# A nanobody against ThiS, substitution by substitution

A phenylalanine just ahead of a glycine-rich tail is the most distinctive residue of this site. It belongs to the target, the thiamine biosynthesis protein ThiS from Bacillota, and the binder is a 121-residue nanobody.

Target sequence: MTIIVNGENINIPESVNTLQDLVHHYNLENKIIVIEQNKEIISQNNYHQQILKNNDVIEIVNFVGGG

Starting nanobody: QVQLVETGGGLVQPGGSLRLSCTASGYNSKDYYDNWVRQAPGKGLEWLSGIYSADDEAYYVDSVKGRFTISRDNAKNTLYLQMNSLQPDDTAVYFCARVLILEPGLYEIYWGQGTQVTVSS

Modelled complex:
């Protein structure tokens, strides 16, 4: 599956299906982050339910301590 | 619940300065980070700066270091961003955001409504 993360095209493994899987893929579980999926901010509580689709536009913003 | 209100945006010429304010009200825990984030037209969110409530330690993204200064006034529950040497690519909606730390790995983010900053000759 191909998605756009922070402006770059990324091929992600078939095992990465949700926003939470993407957070794990980038090792961001210990970071304070905001994720936009297709210009919609997705709350942390919904990451396990939010399904990634081919060509999704994802913006990951790391707050405090990570920039 | 925390309510945040930004003020101080506007139109400024290249090289100019603006000071943004963000006043917080409502319930707060003592452990929180206040942050400035911007969104340029057609772009995603960009974190700019943050400040920790307990010690006022400040953090910046590299692109604004030396030009932007974050500060707080605890008595007024107000966050500031002093922006100097502004350029056209600083044009964006600027948001304040408060991150409340509830537990390790659990946080809530409260957002202001945003204030427009336009840098143009």
């Amino acid at each position: 599956m191909t998605i756009i993360v922070n402006g770059e095209n990324i091929n992600i493994p078939e095992s990465v299906n949700t926003l939470q899987d993407l957070v794990h893929h980038y090792n961001l579980e210990n970071k304070i982050i905001v994720i936009e999926q297709n210009k919609e901010i997705i709350s942390q509580n919904n990451y396990h339910q939010q399904i990634l689709k081919n060509n999704d536009v994802i913006e990951i913003v790391n707050f405090v301590g990570g920039g | 619940q925390v309510q945040l209100v930004e003020t101080g945006g506007g139109l400024v010429q290249p090289g100019g300065s603006l000071r943004l304010s963000c006043t917080a009200s409502g319930y707060n825990s003592k452990d929180y980070y206040d942050n400035w984030v911007r969104q340029a037209p057609g772009k995603g969110l960009e974190w700019l700066s943050g400040i920790y409530s307990a010690d006022d330690e400040a953090y910046y993204v590299d692109s604004v270091k030396g030009r932007f200064t974050i500060s707080r006034d605890n008595a007024k529950n107000t966050l500031y961003l002093q922006m100097n040497s502004l350029q056209p690519d600083d044009t964006a909606v600027y948001f304040c955001a408060r991150v409340l730390i509830l537990e390790p790995g659990l946080y809530e983010i409260y957002w202001g409504q945003g204030t427009q900053v336009t840098v143009s000759s």

Every structure and binding outcome here comes from computation rather than experiment. Residues are numbered sequentially along each chain, not by an antibody scheme.

In the starting model, that phenylalanine, Phe63, is surrounded by the binder's Asn35, Val37, Trp47, Val99 and Trp111. The target's Ile32, on a strand, meets the binder's Tyr33, Val99, Ile101 and Tyr107, and CDR3 also reaches Gln44 on a target helix. Each candidate is built on the best design so far, the baseline, and judged against it.

## Alanine in place of Ser29

The binder's Ser29 sits in CDR1 and has no lasting contact with ThiS. With alanine here, the nanobody is predicted to bind more tightly, and this candidate becomes the baseline.

Ala29 makes no lasting contact either. Elsewhere, however, the binder's Tyr33 and Tyr52 gain hydrogen bonds to the target backbone at Val64 and Gly67, respectively, and its Ile109 settles against Phe63. The effect is presumably indirect, perhaps through the way CDR1 sits.

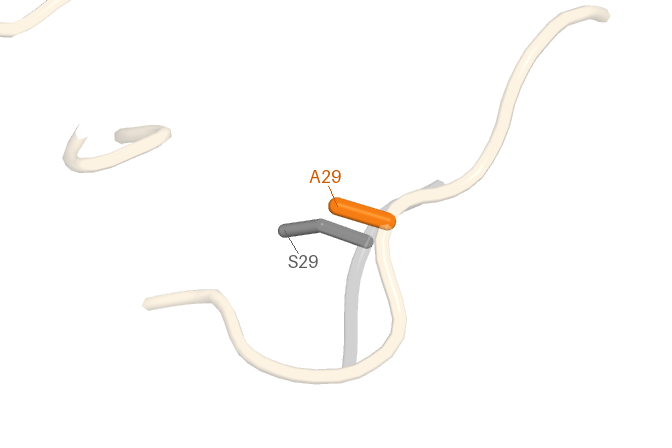
Alanine in place of Ser29, with the old side chain gray and the new one orange; target residues, blue in other close-ups, are too distant to be drawn. The close-ups each come from a single predicted structure, whose polar contacts are dashed; a bond that most other predictions lack is treated as absent in the text.

## Tryptophan in place of Asn35, histidine in place of Tyr59

Asn35 of CDR1 touches the target's Phe63, and Tyr59 of CDR2 lies against its Gly65. The variant with tryptophan and histidine at these positions is predicted to bind far less tightly than the baseline.

No reliable arrangement of the complex emerges. Tryptophan may be too bulky beside Phe63, but this candidate cannot separate the two substitutions.

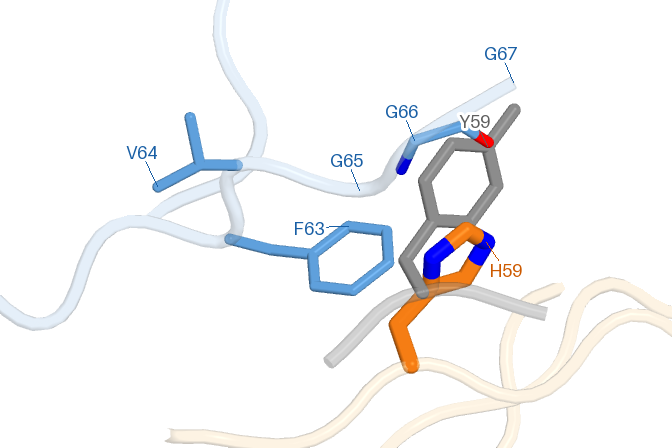
Histidine in place of Tyr59, with the target's tail from Phe63 to Gly67.

## Leucine in place of Ile109

Ile109, in CDR3, rests on the target's Phe63. With leucine in its place, predicted binding falls.

Leu109 still reaches Phe63, but the backbone of the binder's Gly105 loses its hydrogen bond to the target's Gln44. The two side chains are the same size, so moving the branch point probably disturbs how the loop lies.

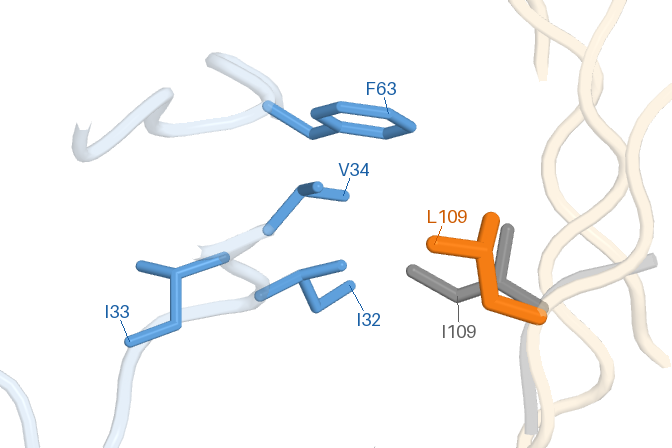
Leucine in place of Ile109, beside the target's Ile32, Ile33, Val34 and Phe63.

## Phenylalanine in place of Asn35

The binder's Asn35, which borders the target's Phe63, now changes alone. If we introduce phenylalanine, we see much looser predicted binding.

The model cannot place the nanobody with any certainty. Pairing aromatic rings is often favorable, but it takes room, and both aromatic replacements at position 35 suggest there is little to spare.

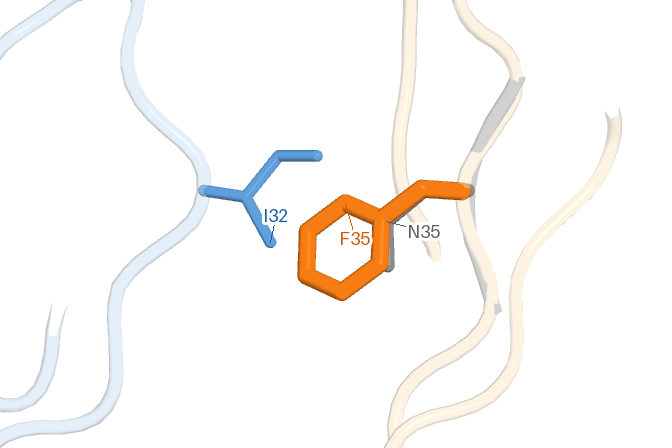
Phenylalanine in place of Asn35, with the old binder laid onto the new pose and the target's Ile32 drawn.

## Threonine in place of Tyr107

Tyr107 of CDR3 lies against the target's Ile32 and Gln44, hydrogen-bonds to the backbone of Ile33, and bonds through its own backbone to Gln44. With threonine, computed binding comes out weaker than for the baseline.

Thr107 offers only a hydrogen bond to Gln44, while the binder's Gly105 loses its bond to that residue and Ile109 leaves Phe63. Threonine has a hydroxyl, but is probably too short to deliver it to Ile33 or to cover Ile32.

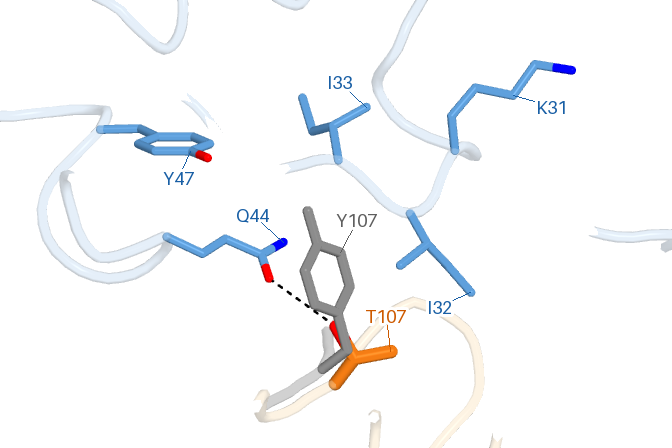
Threonine in place of Tyr107, among the target's Lys31, Ile32, Ile33, Gln44 and Tyr47.

## Histidine in place of Tyr107

The same tyrosine, spanning the target's Ile32, Ile33 and Gln44, gives way to histidine. The prediction for this candidate is worse binding.

The nanobody shifts on the target, and His107 meets Val61 instead. The binder's Tyr33 comes off Gly66, its Tyr52 loses the bond to Gly67, and its Trp111 leaves Ile41. A smaller, more polar ring apparently cannot anchor CDR3 in the same place.

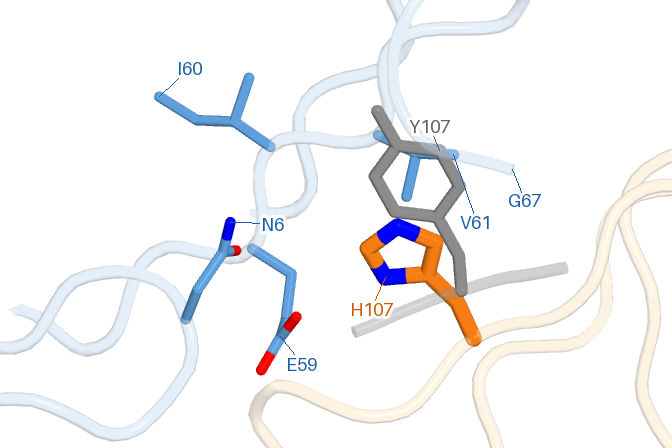
Histidine in place of Tyr107, with the old binder laid onto the new pose, near the target's Asn6, Glu59, Ile60, Val61 and Gly67.

## Serine in place of Tyr52, tryptophan in place of Ile109

Tyr52 of CDR2 lies along the target's Gly65 and Gly66 and hydrogen-bonds to the backbone of Gly65 and Gly67, while Ile109 touches Phe63. Given serine and tryptophan, respectively, the binder is expected to hold the target far more loosely.

The modelled complex is too uncertain for its contacts to be read. Losing a ring against the tail could be responsible, as could crowding at Phe63.

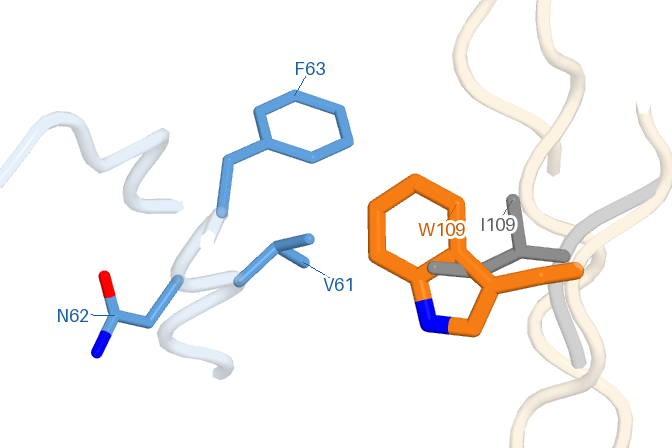
Tryptophan in place of Ile109, with the old binder laid onto the new pose, beside the target's Val61, Asn62 and Phe63.

## Threonine in place of Leu106, methionine in place of Tyr107

In CDR3, Leu106 only grazes the target's Gln44, whereas Tyr107 engages Ile32, Ile33 and Gln44. The threonine and methionine variant is predicted to bind less tightly than the baseline.

Thr106 has no persistent contact, Met107 keeps only the packing against Ile32, and the binder's Ile109 leaves Phe63. The missing tyrosine hydrogen bonds are a plausible cause, though threonine may contribute.

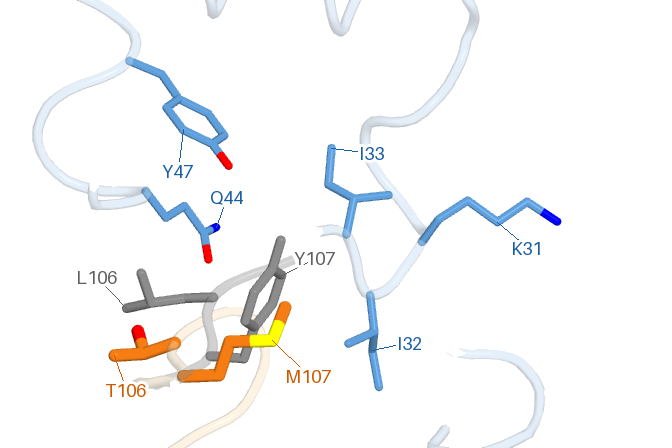
Threonine in place of Leu106 and methionine in place of Tyr107, with target residues including Ile32, Ile33 and Gln44.

## Serine in place of Tyr59

The binder's Tyr59 leans on Gly65 in the target's tail. With serine in its place, predicted binding stays about level, and the baseline keeps its tyrosine.

Ser59 merely brushes Val64 and Gly65. The binder's Tyr52 also loses its bond to Gly67, and Ile109 its contact with Phe63. Evidently some modelled contacts can disappear at little cost.

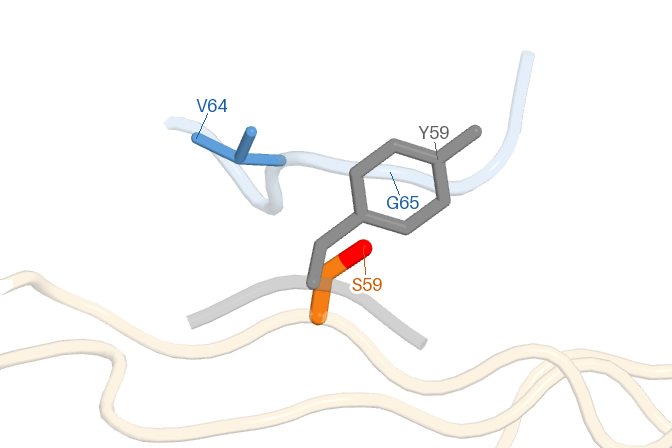
Serine in place of Tyr59, next to the target's Val64 and Gly65.

## Threonine in place of Tyr33, methionine in place of Tyr107

Tyr33 of CDR1 covers the target's Val64 through Gly66 and hydrogen-bonds to the Val64 backbone, while Tyr107 holds Ile32, Ile33 and Gln44. If we introduce threonine and methionine, respectively, modelled binding becomes far looser.

No dependable binding geometry remains. Methionine also appeared in an earlier, milder loss, which hints that removing Tyr33 adds damage, but neither substitution is tested alone.

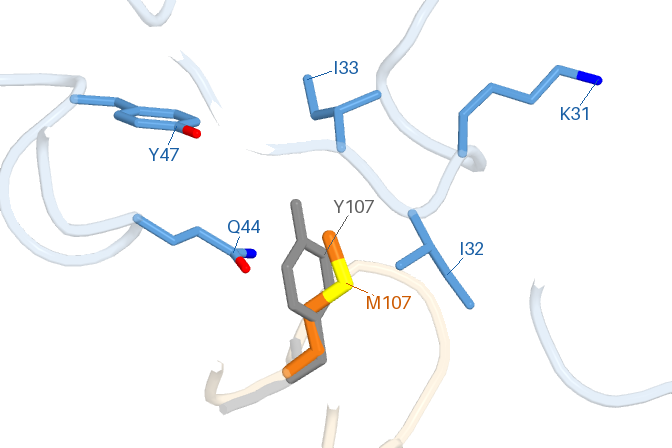
Methionine in place of Tyr107, with the target's Lys31, Ile32, Ile33, Gln44 and Tyr47.

## Glutamine in place of Tyr107

Here a flexible amide replaces the binder's ring beside the target's Ile32, Ile33 and Gln44. With glutamine, predicted binding comes out weaker than for the baseline.

Gln107 keeps the Ile32 contact and the backbone bond to Gln44, but neither bonds to Ile33 nor packs against Gln44. The binder's Tyr52 gains a bond to the Gly66 backbone, and Ile109 leaves Phe63. No replacement at 107 reproduces the Ile33 bond, suggesting that tyrosine's rigid reach and terminal hydroxyl matter together.

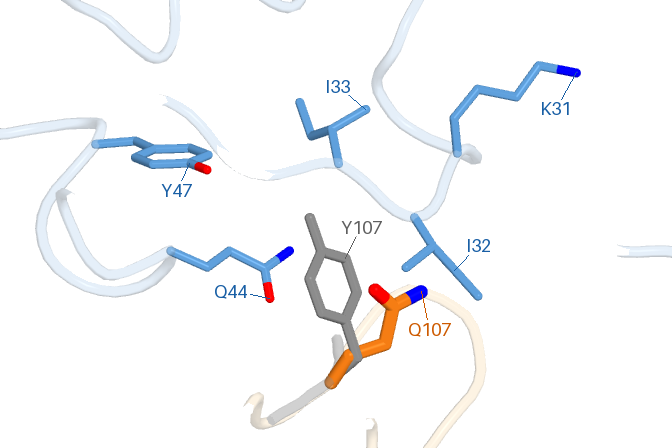
Glutamine in place of Tyr107, with target residues including Ile32, Ile33 and Gln44.

## Tryptophan in place of Tyr52, valine in place of Leu106

The binder's Tyr52 follows the target's tail from Gly65 to Gly67, and Leu106 skims Gln44. For tryptophan and valine together, the computed verdict is better binding, and both enter the baseline.

Trp52 bonds to the Gly65 backbone and lies against Gly66, without the bond to Gly67, while Val106 still only skims Gln44. Glycines leave their peptide backbone exposed, which may suit a broad indole ring. Still, the contacts do not explain the gain, and neither substitution can take sole credit.

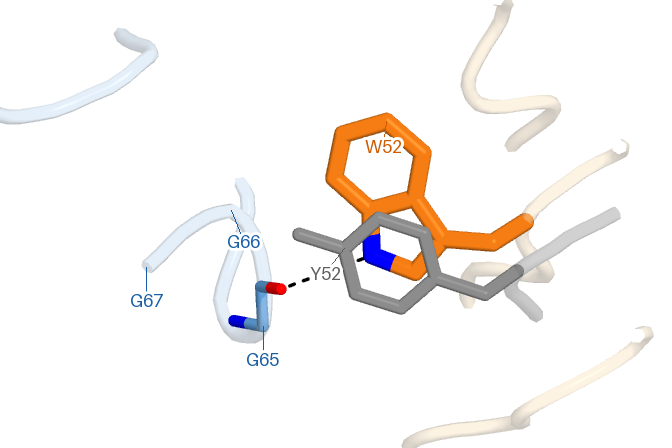
Tryptophan in place of Tyr52, alongside the target's Gly65, Gly66 and Gly67.

## Threonine in place of Asn28

Asn28, in CDR1, has no stable contact with ThiS. With threonine here, the nanobody is predicted to bind much as the baseline does, so asparagine stays.

Thr28 finds no steady partner either, as fits a position outside the interface.

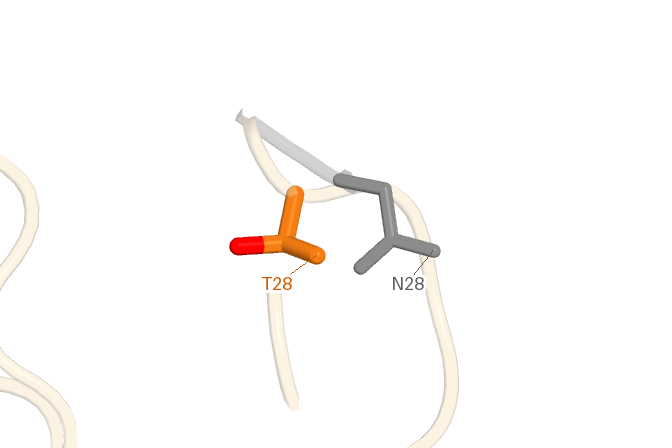
Threonine in place of Asn28, with no target residue near enough to draw.

## Valine in place of Ala97

Ala97, at the base of CDR3, touches the target's Phe63. The valine variant is predicted to bind far less tightly than the baseline.

Val97 still meets Phe63, but the binder's Trp111 no longer does, and Gly105 and Tyr107 lose their backbone bonds to the target's Gln44. New contacts from the binder's Leu45 to Val61 and from Ile109 to Val34 do not compensate. The extra methyl groups probably act as a wedge in an already full pocket.

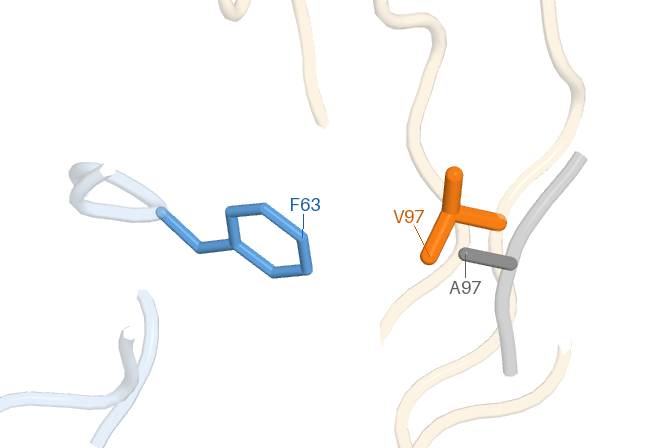
Valine in place of Ala97, beside the target's Phe63.

## Alanine in place of Val99

Val99 of CDR3 contacts both Ile32 and Phe63 on the target. With alanine in its place, predicted binding rises, and the substitution joins the baseline.

Ala99 keeps Ile32 and gives up Phe63, while the binder's Tyr33 now reaches Ile32 as well. Trimming this side chain seems to let a neighbor settle more closely against the target.

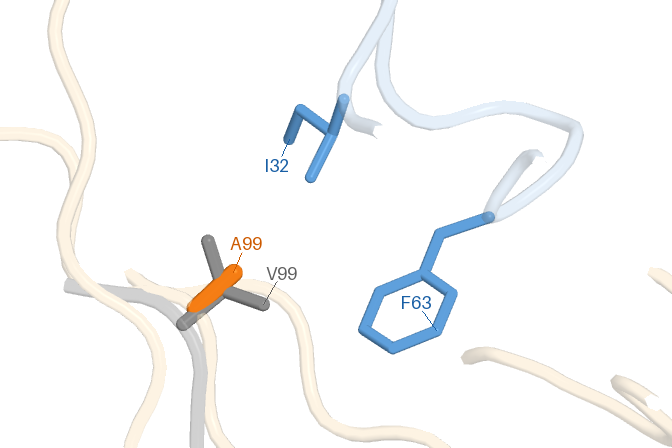
Alanine in place of Val99, with the target's Ile32 and Phe63.

## Phenylalanine in place of Tyr33, isoleucine in place of Val106

The binder's Tyr33 now touches the target's Ile32 and Phe63 through Gly66 and bonds to the Val64 backbone, while Val106 hardly reaches Gln44. If we introduce phenylalanine and isoleucine, respectively, we see looser predicted binding.

Phe33 still covers Phe63 through Gly66 but loses the hydrogen bond and the Ile32 contact. Ile106 remains at the margin of Gln44. The absent hydroxyl is the likelier cause, although the pairing leaves that unproven.

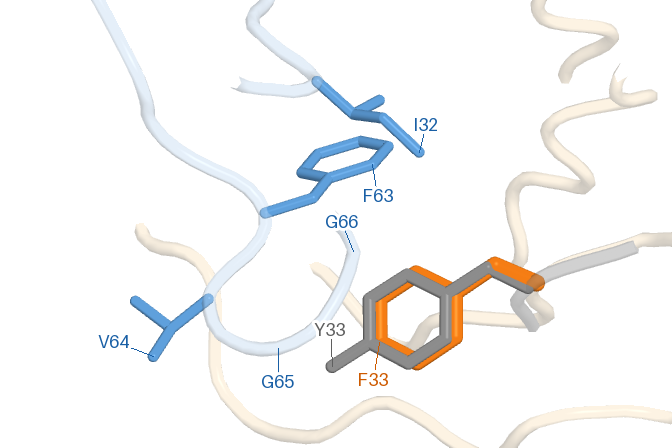
Phenylalanine in place of Tyr33, with the target's Ile32 and Phe63 through Gly66.

## Threonine in place of Asn28, with Ala99 present

The binder's Asn28 still lacks a lasting contact with the target. With threonine, computed binding comes out about equal to the baseline, which is retained.

Thr28 again makes no stable contact, so the position appears indifferent to this exchange.

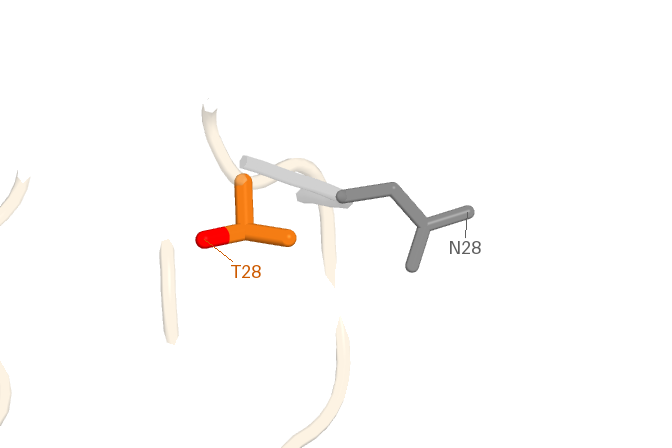
Threonine in place of Asn28, with no target residue within drawing distance.

## The resulting design and what ThiS wants

The best design carries alanine in place of Ser29, tryptophan in place of Tyr52, alanine in place of Val99 and valine in place of Leu106. It is predicted to bind far better than the starting nanobody, and its interface is modelled with confidence.

Final sequence: QVQLVETGGGLVQPGGSLRLSCTASGYNAKDYYDNWVRQAPGKGLEWLSGIWSADDEAYYVDSVKGRFTISRDNAKNTLYLQMNSLQPDDTAVYFCARALILEPGVYEIYWGQGTQVTVSS

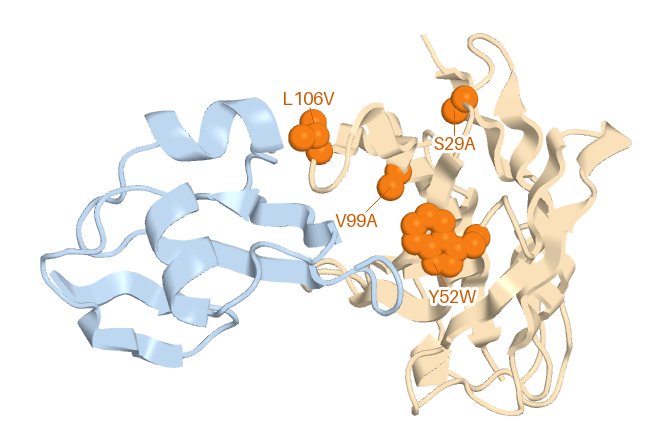
The whole final complex, with the target pale blue, the binder pale orange and the side chains that differ from the start as orange spheres.

The predictions favor a snug, largely hydrophobic pocket for the target's Phe63, built from the binder's Val37, Trp47, Ile109 and Trp111, with small residues at 35 and 97. Alanine is preferred to valine at nearby 99, and isoleucine to leucine at 109. Added bulk is the main thing to avoid: phenylalanine at 35 or even valine at 97 brings a large predicted loss.

Around that pocket, they favor aromatic side chains that both pack and hydrogen-bond to the target's backbone. Tyr107 does this at Ile32 and Ile33, while it and Gly105 hold Gln44, and every replacement tried there fares worse. Tyr33 and Trp52 do it along the tail, though the evidence for them comes from paired substitutions.

At the periphery, binder positions 28 and 59 tolerate threonine and serine, respectively, and alanine is favored at 29 without any steady contact. Overall, the predictions favor a binder that leaves Phe63 room and keeps hydrogen-bonding rings against the target's strand and tail.